Point mutations in a helical minibinder designed against S100 calcium binding protein B

Target, S100 calcium binding protein B: MSELEKAMVAIMDAFHRYAGKEGDEHKLKKAELKELLNHELPHFLGEIHDQETVDKVMEALDSDGDAECDFQEFVAFVAMVTAACHASLEQE

Starting design, a minibinder of 76 residues: SARALRRALLRVLRLLINRKIPRLKARYRAARRRLAAAGGDGEERRRIEEEIRELRRGISQQTRMRRWASDELANN

The predicted pose of the binder on its target:
Amino acid sequence: MSELEKAMVAIMDAFHRYAGKEGDEHKLKKAELKELLNHELPHFLGEIHDQETVDKVMEALDSDGDAECDFQEFVAFVAMVTAACHASLEQE
Amino acid sequence: SARALRRALLRVLRLLINRKIPRLKARYRAARRRLAAAGGDGEERRRIEEEIRELRRGISQQTRMRRWASDELANN
Repeated sequence: MSELEKAMVAIMDAFHRYAGKEGDEHKLKKAELKELLNHELPHFLGEIHDQETVDKVMEALDSDGDAECDFQEFVAFVAMVTAACHASLEQE
Repeated sequence: SARALRRALLRVLRLLINRKIPRLKARYRAARRRLAAAGGDGEERRRIEEEIRELRRGISQQTRMRRWASDELANN
């Protein structure tokens, strides 16, 4: 597997480590999303400890209004963070 | 829609950055105070100076990420 393919698998693995541990539900509840972001992305995003911020993050990621974040929404957010980080390396 | 999702994600990214920058700045100011208090201890001073450089770099990175996100929102 290429390094890029390994990175894609790493994104998948990170999501599944925190998403619902019971059966077929492959979504992140608010508490699980908080744990994922704090453990996996603290360098890029900082740690989130207040409920208000957790609520706002979930509201933005939850496009369907079901109060959970699916894999597609999570990947879209990871891509956004990656793009922002990439842009931060440029001088304008 | 995909466009609506992208805009929501850009806004939450700015929210997180706007929370992080003041925390980094507070740590930067605290590190500068510690440097002033360290006096002439060369090893302690070098460790604090390295921390200050890392904090400055982090603040700059977060500021550029926020500018990028704002530009994306303005252009879309």

The site was a largely nonpolar surface formed by target helices and the adjoining loops. Helix 1 of the binder lay across target Leu45, Ile48, Val57, Ala60, Leu61 and Phe77, while helix 2 met target Phe44 and the stretch from Met80 to Ser88. All structures and binding changes described here were computed, and none was measured. Each design carried one mutation in the binder and was compared with its parent, the best design up to that point.

Design 1. L5Y replaced a helix 1 leucine that only grazed target Ala60, Ser63 and Ala76. The design scored below the parent and was set aside. It could not be placed reliably on the target, so the cause was uncertain, although tyrosine may have been too large for this edge of the site.

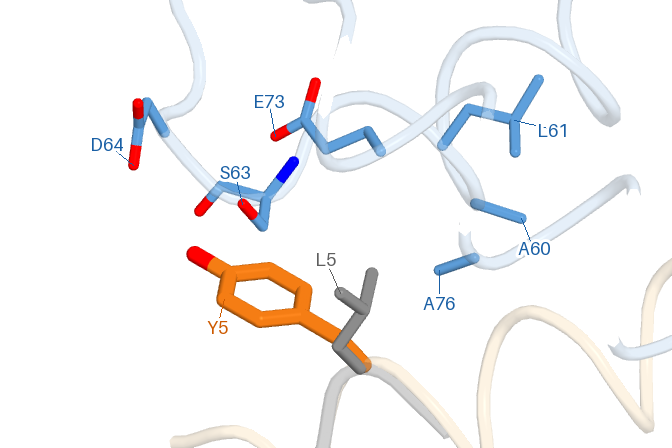
L5Y laid onto the parent's pose near target Ala60, Ser63 and Ala76, with the old side chain in gray, the new one in orange and target residues in blue. The close-ups each come from a single predicted structure, whose polar contacts are dashed; the discussion ignores those that don't recur across predictions.

Design 2. L15V shortened a helix 1 side chain that rested against target Lys56. The mutation was predicted to be harmful and was not kept. No dependable binding geometry emerged. Valine may have been too short to reach the lysine's aliphatic stem, and it also favors helices less than leucine does.

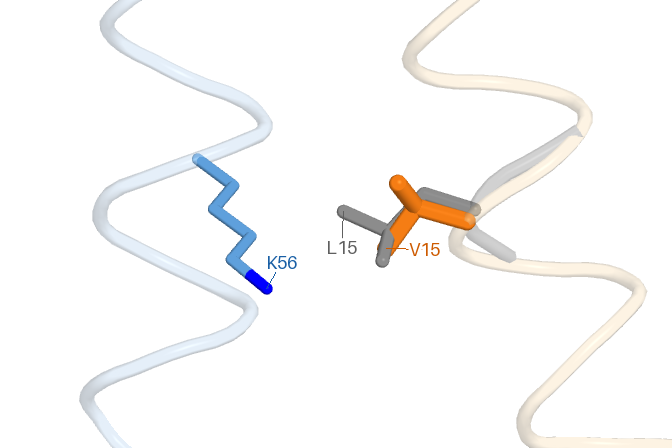
L15V beside target Lys56.

Design 3. K20N altered a helix 1 lysine that hydrogen-bonded to the backbone of target His43 and lay against Gly46. It was predicted to strengthen binding greatly, and this design became the parent. Asn20 gave up the hydrogen bond but contacted target Leu45 as well as Gly46. A short, neutral side chain probably fitted better where the target helix turned into a loop.

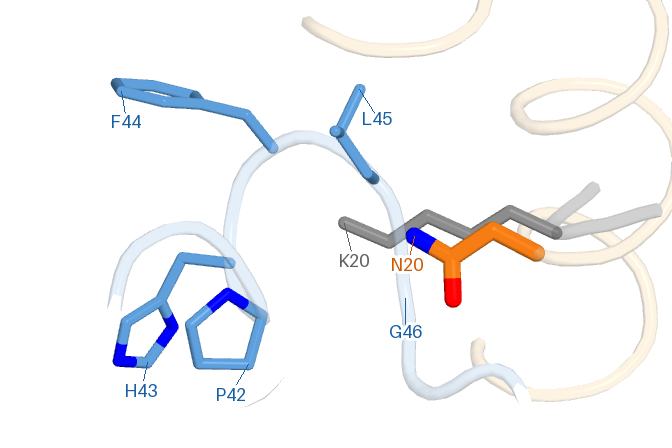
K20N with target His43, Leu45 and Gly46.

Design 4. N20Q added a methylene group to the asparagine that sat against target Leu45 and Gly46. The change was expected to hurt, so Asn20 stayed. Gln20 merely brushed target Pro42 and Gly46. Because the amide was retained, length was the likely problem, consistent with the poorer showing of lysine here.

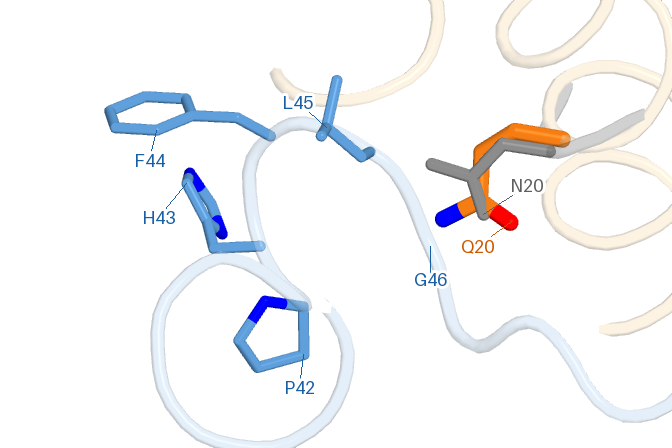
N20Q with target Pro42, Leu45 and Gly46.

Design 5. L16F changed the helix 1 leucine seated among target Leu45, Ile48 and Val57. It was predicted to destabilize the complex severely and was rejected. Phe16 kept those partners and also reached target Leu37 and Phe77, but binder Asn20 lost contact with target Gly46. The ring may have overfilled the pocket and displaced the neighboring helical turn.

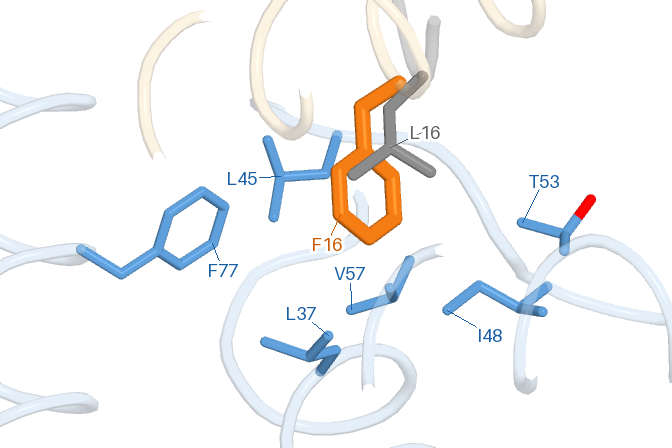
L16F among target Leu37, Leu45, Ile48, Val57 and Phe77.

Design 6. L9M replaced the helix 1 leucine that touched target Leu61, Ala76, Phe77 and Met80. The design scored about level with the parent, which was retained. Met9 met the same residues, and binder Leu5 settled against target Ser63. A flexible, nonpolar side chain of similar volume apparently served equally well.

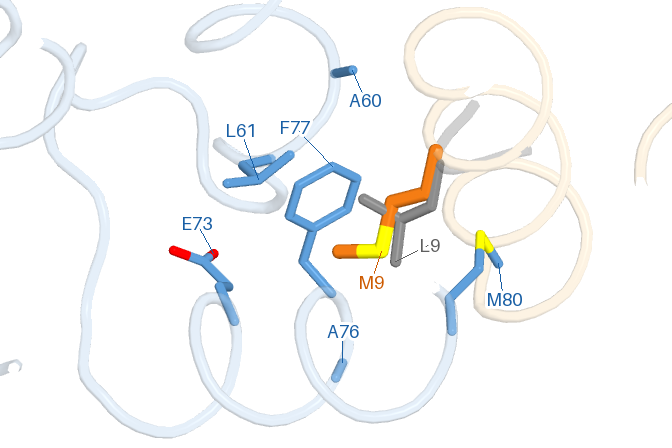
L9M among target Leu61, Ala76, Phe77 and Met80.

Design 7. W68A removed the helix 2 indole that covered target Met80, Ala83, Ala84 and Ala87. The design scored far below the parent and was dropped. Ala68 made only glancing contact with target Ala84, Ala87 and Gln91. This alanine-rich patch probably needed a broad side chain to cover it, which a methyl group could not supply.

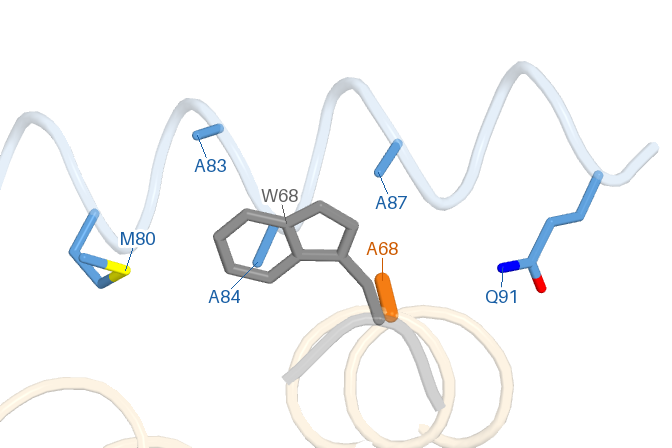
W68A opposite target Met80, Ala83, Ala84, Ala87 and Gln91.

Design 8. L5H exchanged the helix 1 leucine that, in this parent, lightly touched target Ala60. The mutation was predicted to be helpful and was carried forward with K20N in the new parent. His5 hydrogen-bonded to the backbone of target Ala60 and Leu61 and leaned on Ser63. Its compact polar ring seemed to suit exposed backbone groups, which leucine could not bond to and the longer tyrosine may have overshot.

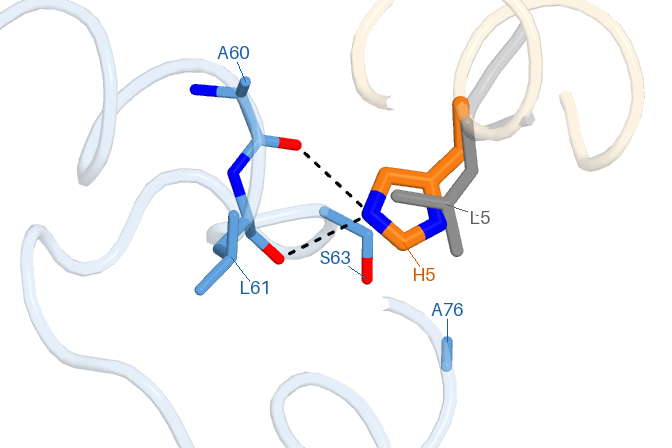
L5H near target Ala60, Leu61 and Ser63.

Design 9. W68K put lysine in place of the tryptophan lying over target Met80, Ala83, Ala84 and Ala87. Binding was predicted to weaken sharply, and the parent stood. Lys68 held only target Ala87, although binder Leu13 gained contact with target Val81. A narrow, charged side chain was presumably a poor cover for this nonpolar surface.

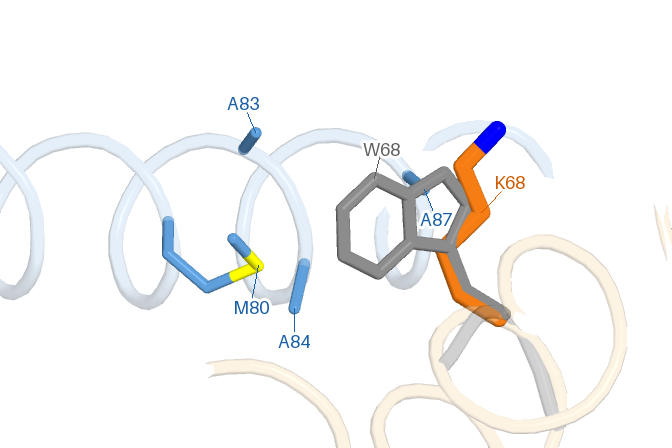
W68K opposite target Met80, Ala83, Ala84 and Ala87.

Design 10. R64M replaced a helix 2 arginine that contacted target Ser88 and Gln91 and hydrogen-bonded to the Ser88 backbone. It was predicted to be harmless but brought no gain and was not adopted. Met64 touched the same residues without the hydrogen bond, suggesting that neither that bond nor the charge contributed much.

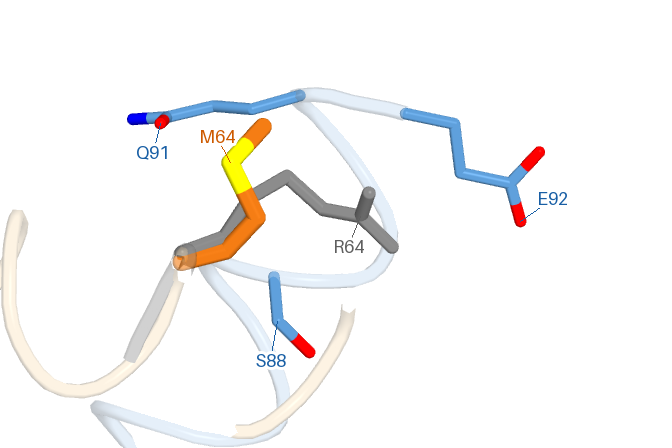
R64M near target Ser88, Gln91 and Glu92.

Design 11. R23H changed a helix 1 arginine that hydrogen-bonded to the backbone of Glu47 in a target loop. Predicted binding was essentially unchanged, and the parent was kept. His23 made no lasting contact with the target, so this peripheral hydrogen bond appeared dispensable.

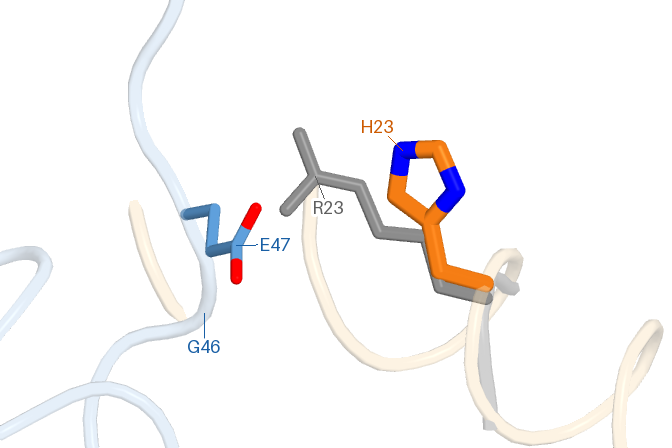
R23H near target Gly46 and Glu47.

Design 12. N18S altered a helix 1 asparagine with no persistent target contact. The mutation was expected neither to help nor to hurt and was left behind. Ser18 likewise stayed clear of the target, which probably accounted for the tolerance. Binder Leu13 picked up contacts with target Met80 and Val81, without evident benefit.

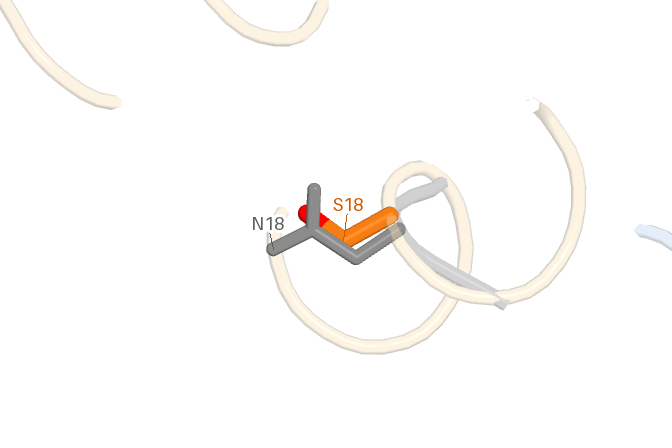
N18S, with no target residue near enough to be drawn.

Design 13. L16R placed arginine where leucine had nestled among target Leu45, Ile48 and Val57. It was predicted to be very harmful and was discarded. The binder's position on the target could not be established. Burying a charge in this nonpolar pocket was probably costly, and arginine, like phenylalanine, may also have been too large.

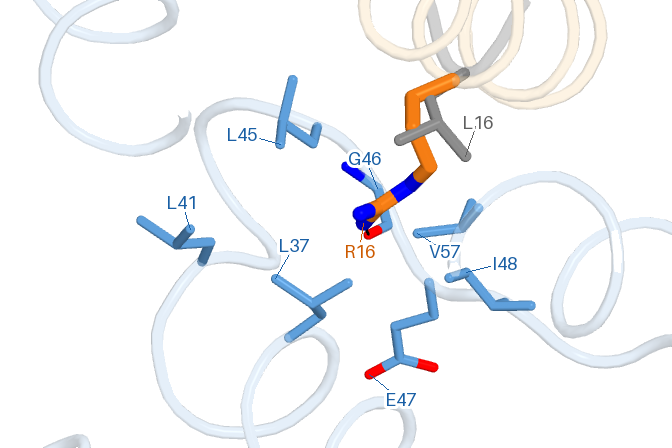
L16R with target Leu37, Leu41, Leu45, Ile48 and Val57.

Design 14. W68Y substituted tyrosine for the tryptophan spanning target Met80, Ala83, Ala84 and Ala87. The design scored on a par with the parent and did not replace it. Tyr68 lost target Met80 but still covered the alanines. Set beside the alanine and lysine mutations, this suggested that a flat aromatic face was the important feature.

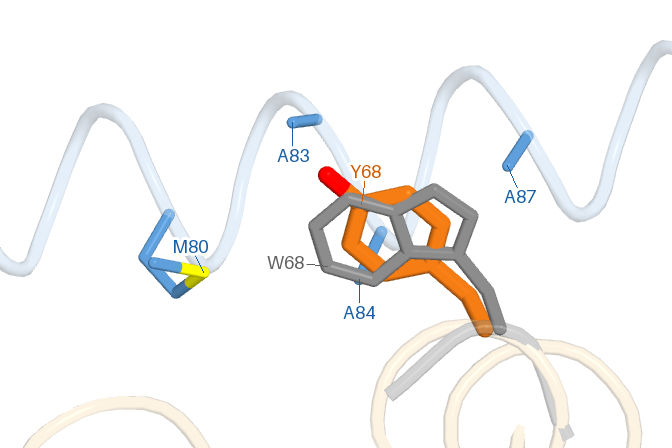
W68Y opposite target Met80, Ala83, Ala84 and Ala87.

Design 15. R64H exchanged the arginine that lay along target Ser88 and Gln91 and bonded to the Ser88 backbone. The complex was predicted to be about as stable as before, and Arg64 remained. Like methionine, histidine preserved the packing without the hydrogen bond, implying that quite different side chains could serve here.

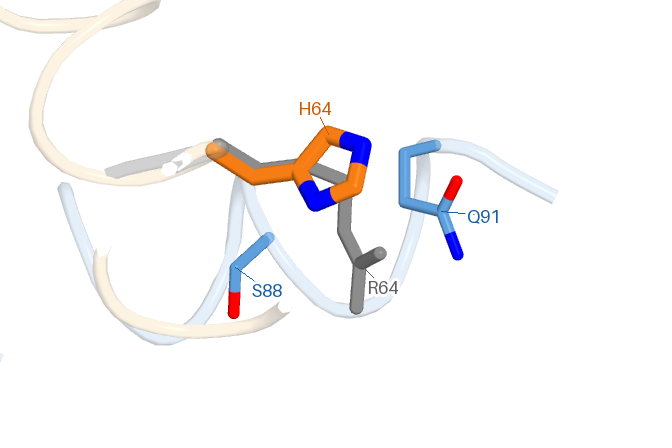
R64H near target Ser88 and Gln91.

Design 16. R23K swapped in lysine for the arginine that bonded to the backbone of target Glu47. The predicted effect was neutral, leaving the parent in place. Lys23 kept both the positive charge and the hydrogen bond. Since histidine had done as well without that bond, the position probably had little influence.

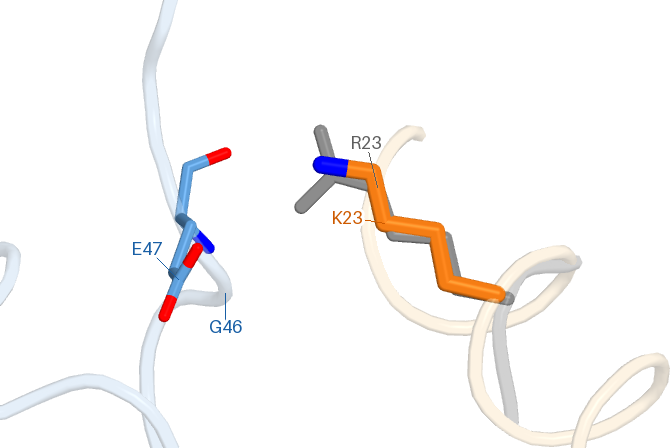
R23K near target Gly46 and Glu47.

Design 17. A8Y enlarged a helix 1 alanine that sat against target Ala60. The mutation was expected to hurt substantially and was not retained. Tyr8 still touched target Ala60, but binder His5 lost its hydrogen bond to the backbone of target Leu61. The ring may have wedged apart helices that alanine had allowed to approach closely.

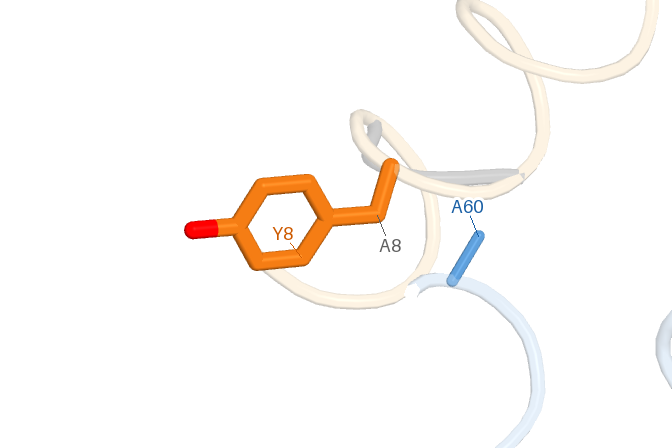
A8Y beside target Ala60.

Design 18. W68E introduced glutamate where tryptophan had rested on target Met80, Ala83, Ala84 and Ala87. A large destabilization of the complex was predicted, and Trp68 was kept. No trustworthy bound arrangement was obtained. Side chains of either charge had now fared badly, consistent with a patch that preferred an aromatic ring.

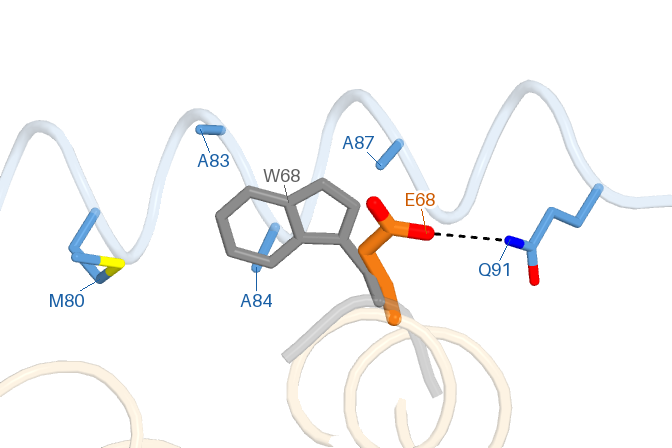
W68E with target Met80, Ala83, Ala84, Ala87 and Gln91.

Design 19. L9Y replaced the leucine surrounded by target Leu61, Ala76, Phe77 and Met80. It was predicted to weaken binding and was not taken forward. Tyr9 kept those contacts, reached target Ala60 and hydrogen-bonded to the backbone of target Glu73. Binder Val12 also gained contact with target Phe77, and binder Arg19 a hydrogen bond to target Thr53. However, binder His5 lost its bonds to the backbone of target Ala60 and Leu61. Unlike flexible methionine, the ring may have shifted helix 1 at a cost that outweighed these additions.

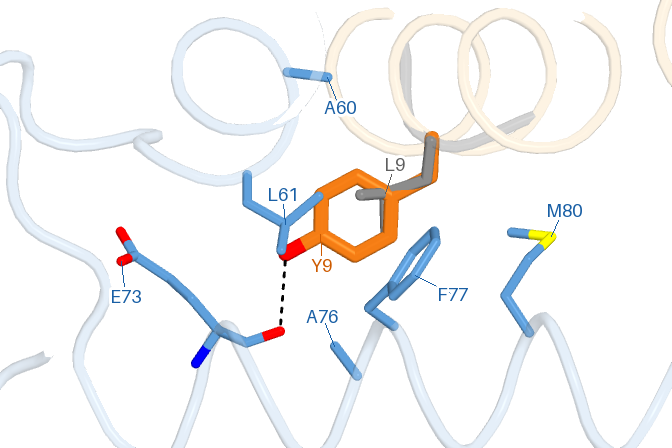
L9Y among target Ala60, Leu61, Glu73, Ala76, Phe77 and Met80.

The best of the series was design 8, which combined K20N and L5H. It scored far above the starting design, and its interface was predicted with confidence.

Final sequence: SARAHRRALLRVLRLLINRNIPRLKARYRAARRRLAAAGGDGEERRRIEEEIRELRRGISQQTRMRRWASDELANN

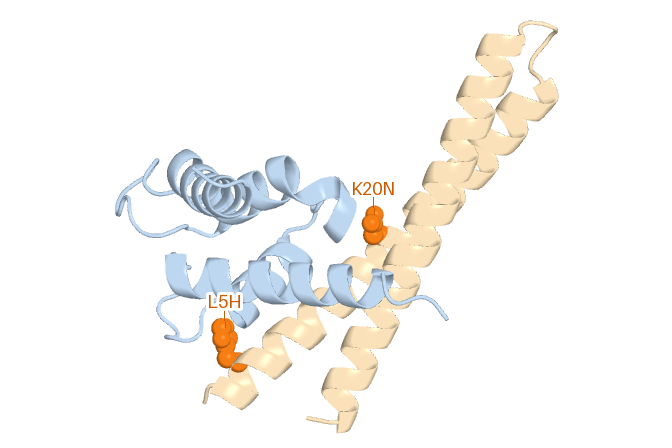
The whole final complex, with the target in pale blue, the binder in pale orange and the side chains changed by L5H and K20N as orange spheres.

Overall, the predictions favored a closely fitted nonpolar core with compact polar residues at either end. On binder helix 1, position 16 called for leucine against target Leu45, Ile48 and Val57, and position 9 for leucine or methionine against target Leu61, Ala76, Phe77 and Met80. Small Ala8 was preferred opposite target Ala60, and Leu15 over valine beside target Lys56. Flanking this core, binder His5 bonded to the target backbone, and Asn20 fitted against target Leu45 and Gly46. On binder helix 2, position 68 called for tryptophan or tyrosine over target Ala83, Ala84 and Ala87.

Binder positions 18, 23 and 64 tolerated every replacement tried. Binder Leu10, Val12, Gln62 and Met65 also lay in the modelled interface, as did Arg19 with its salt bridge to target Asp50, but none was mutated, so their importance remained untested. The predictions disfavored bulky aromatic rings at binder positions 5, 8, 9 and 16, longer side chains at 20, charge at 16 or 68, and truncation at 68. Added contacts were no guarantee of stronger predicted binding, particularly when they came at the expense of those made by binder His5 or Asn20.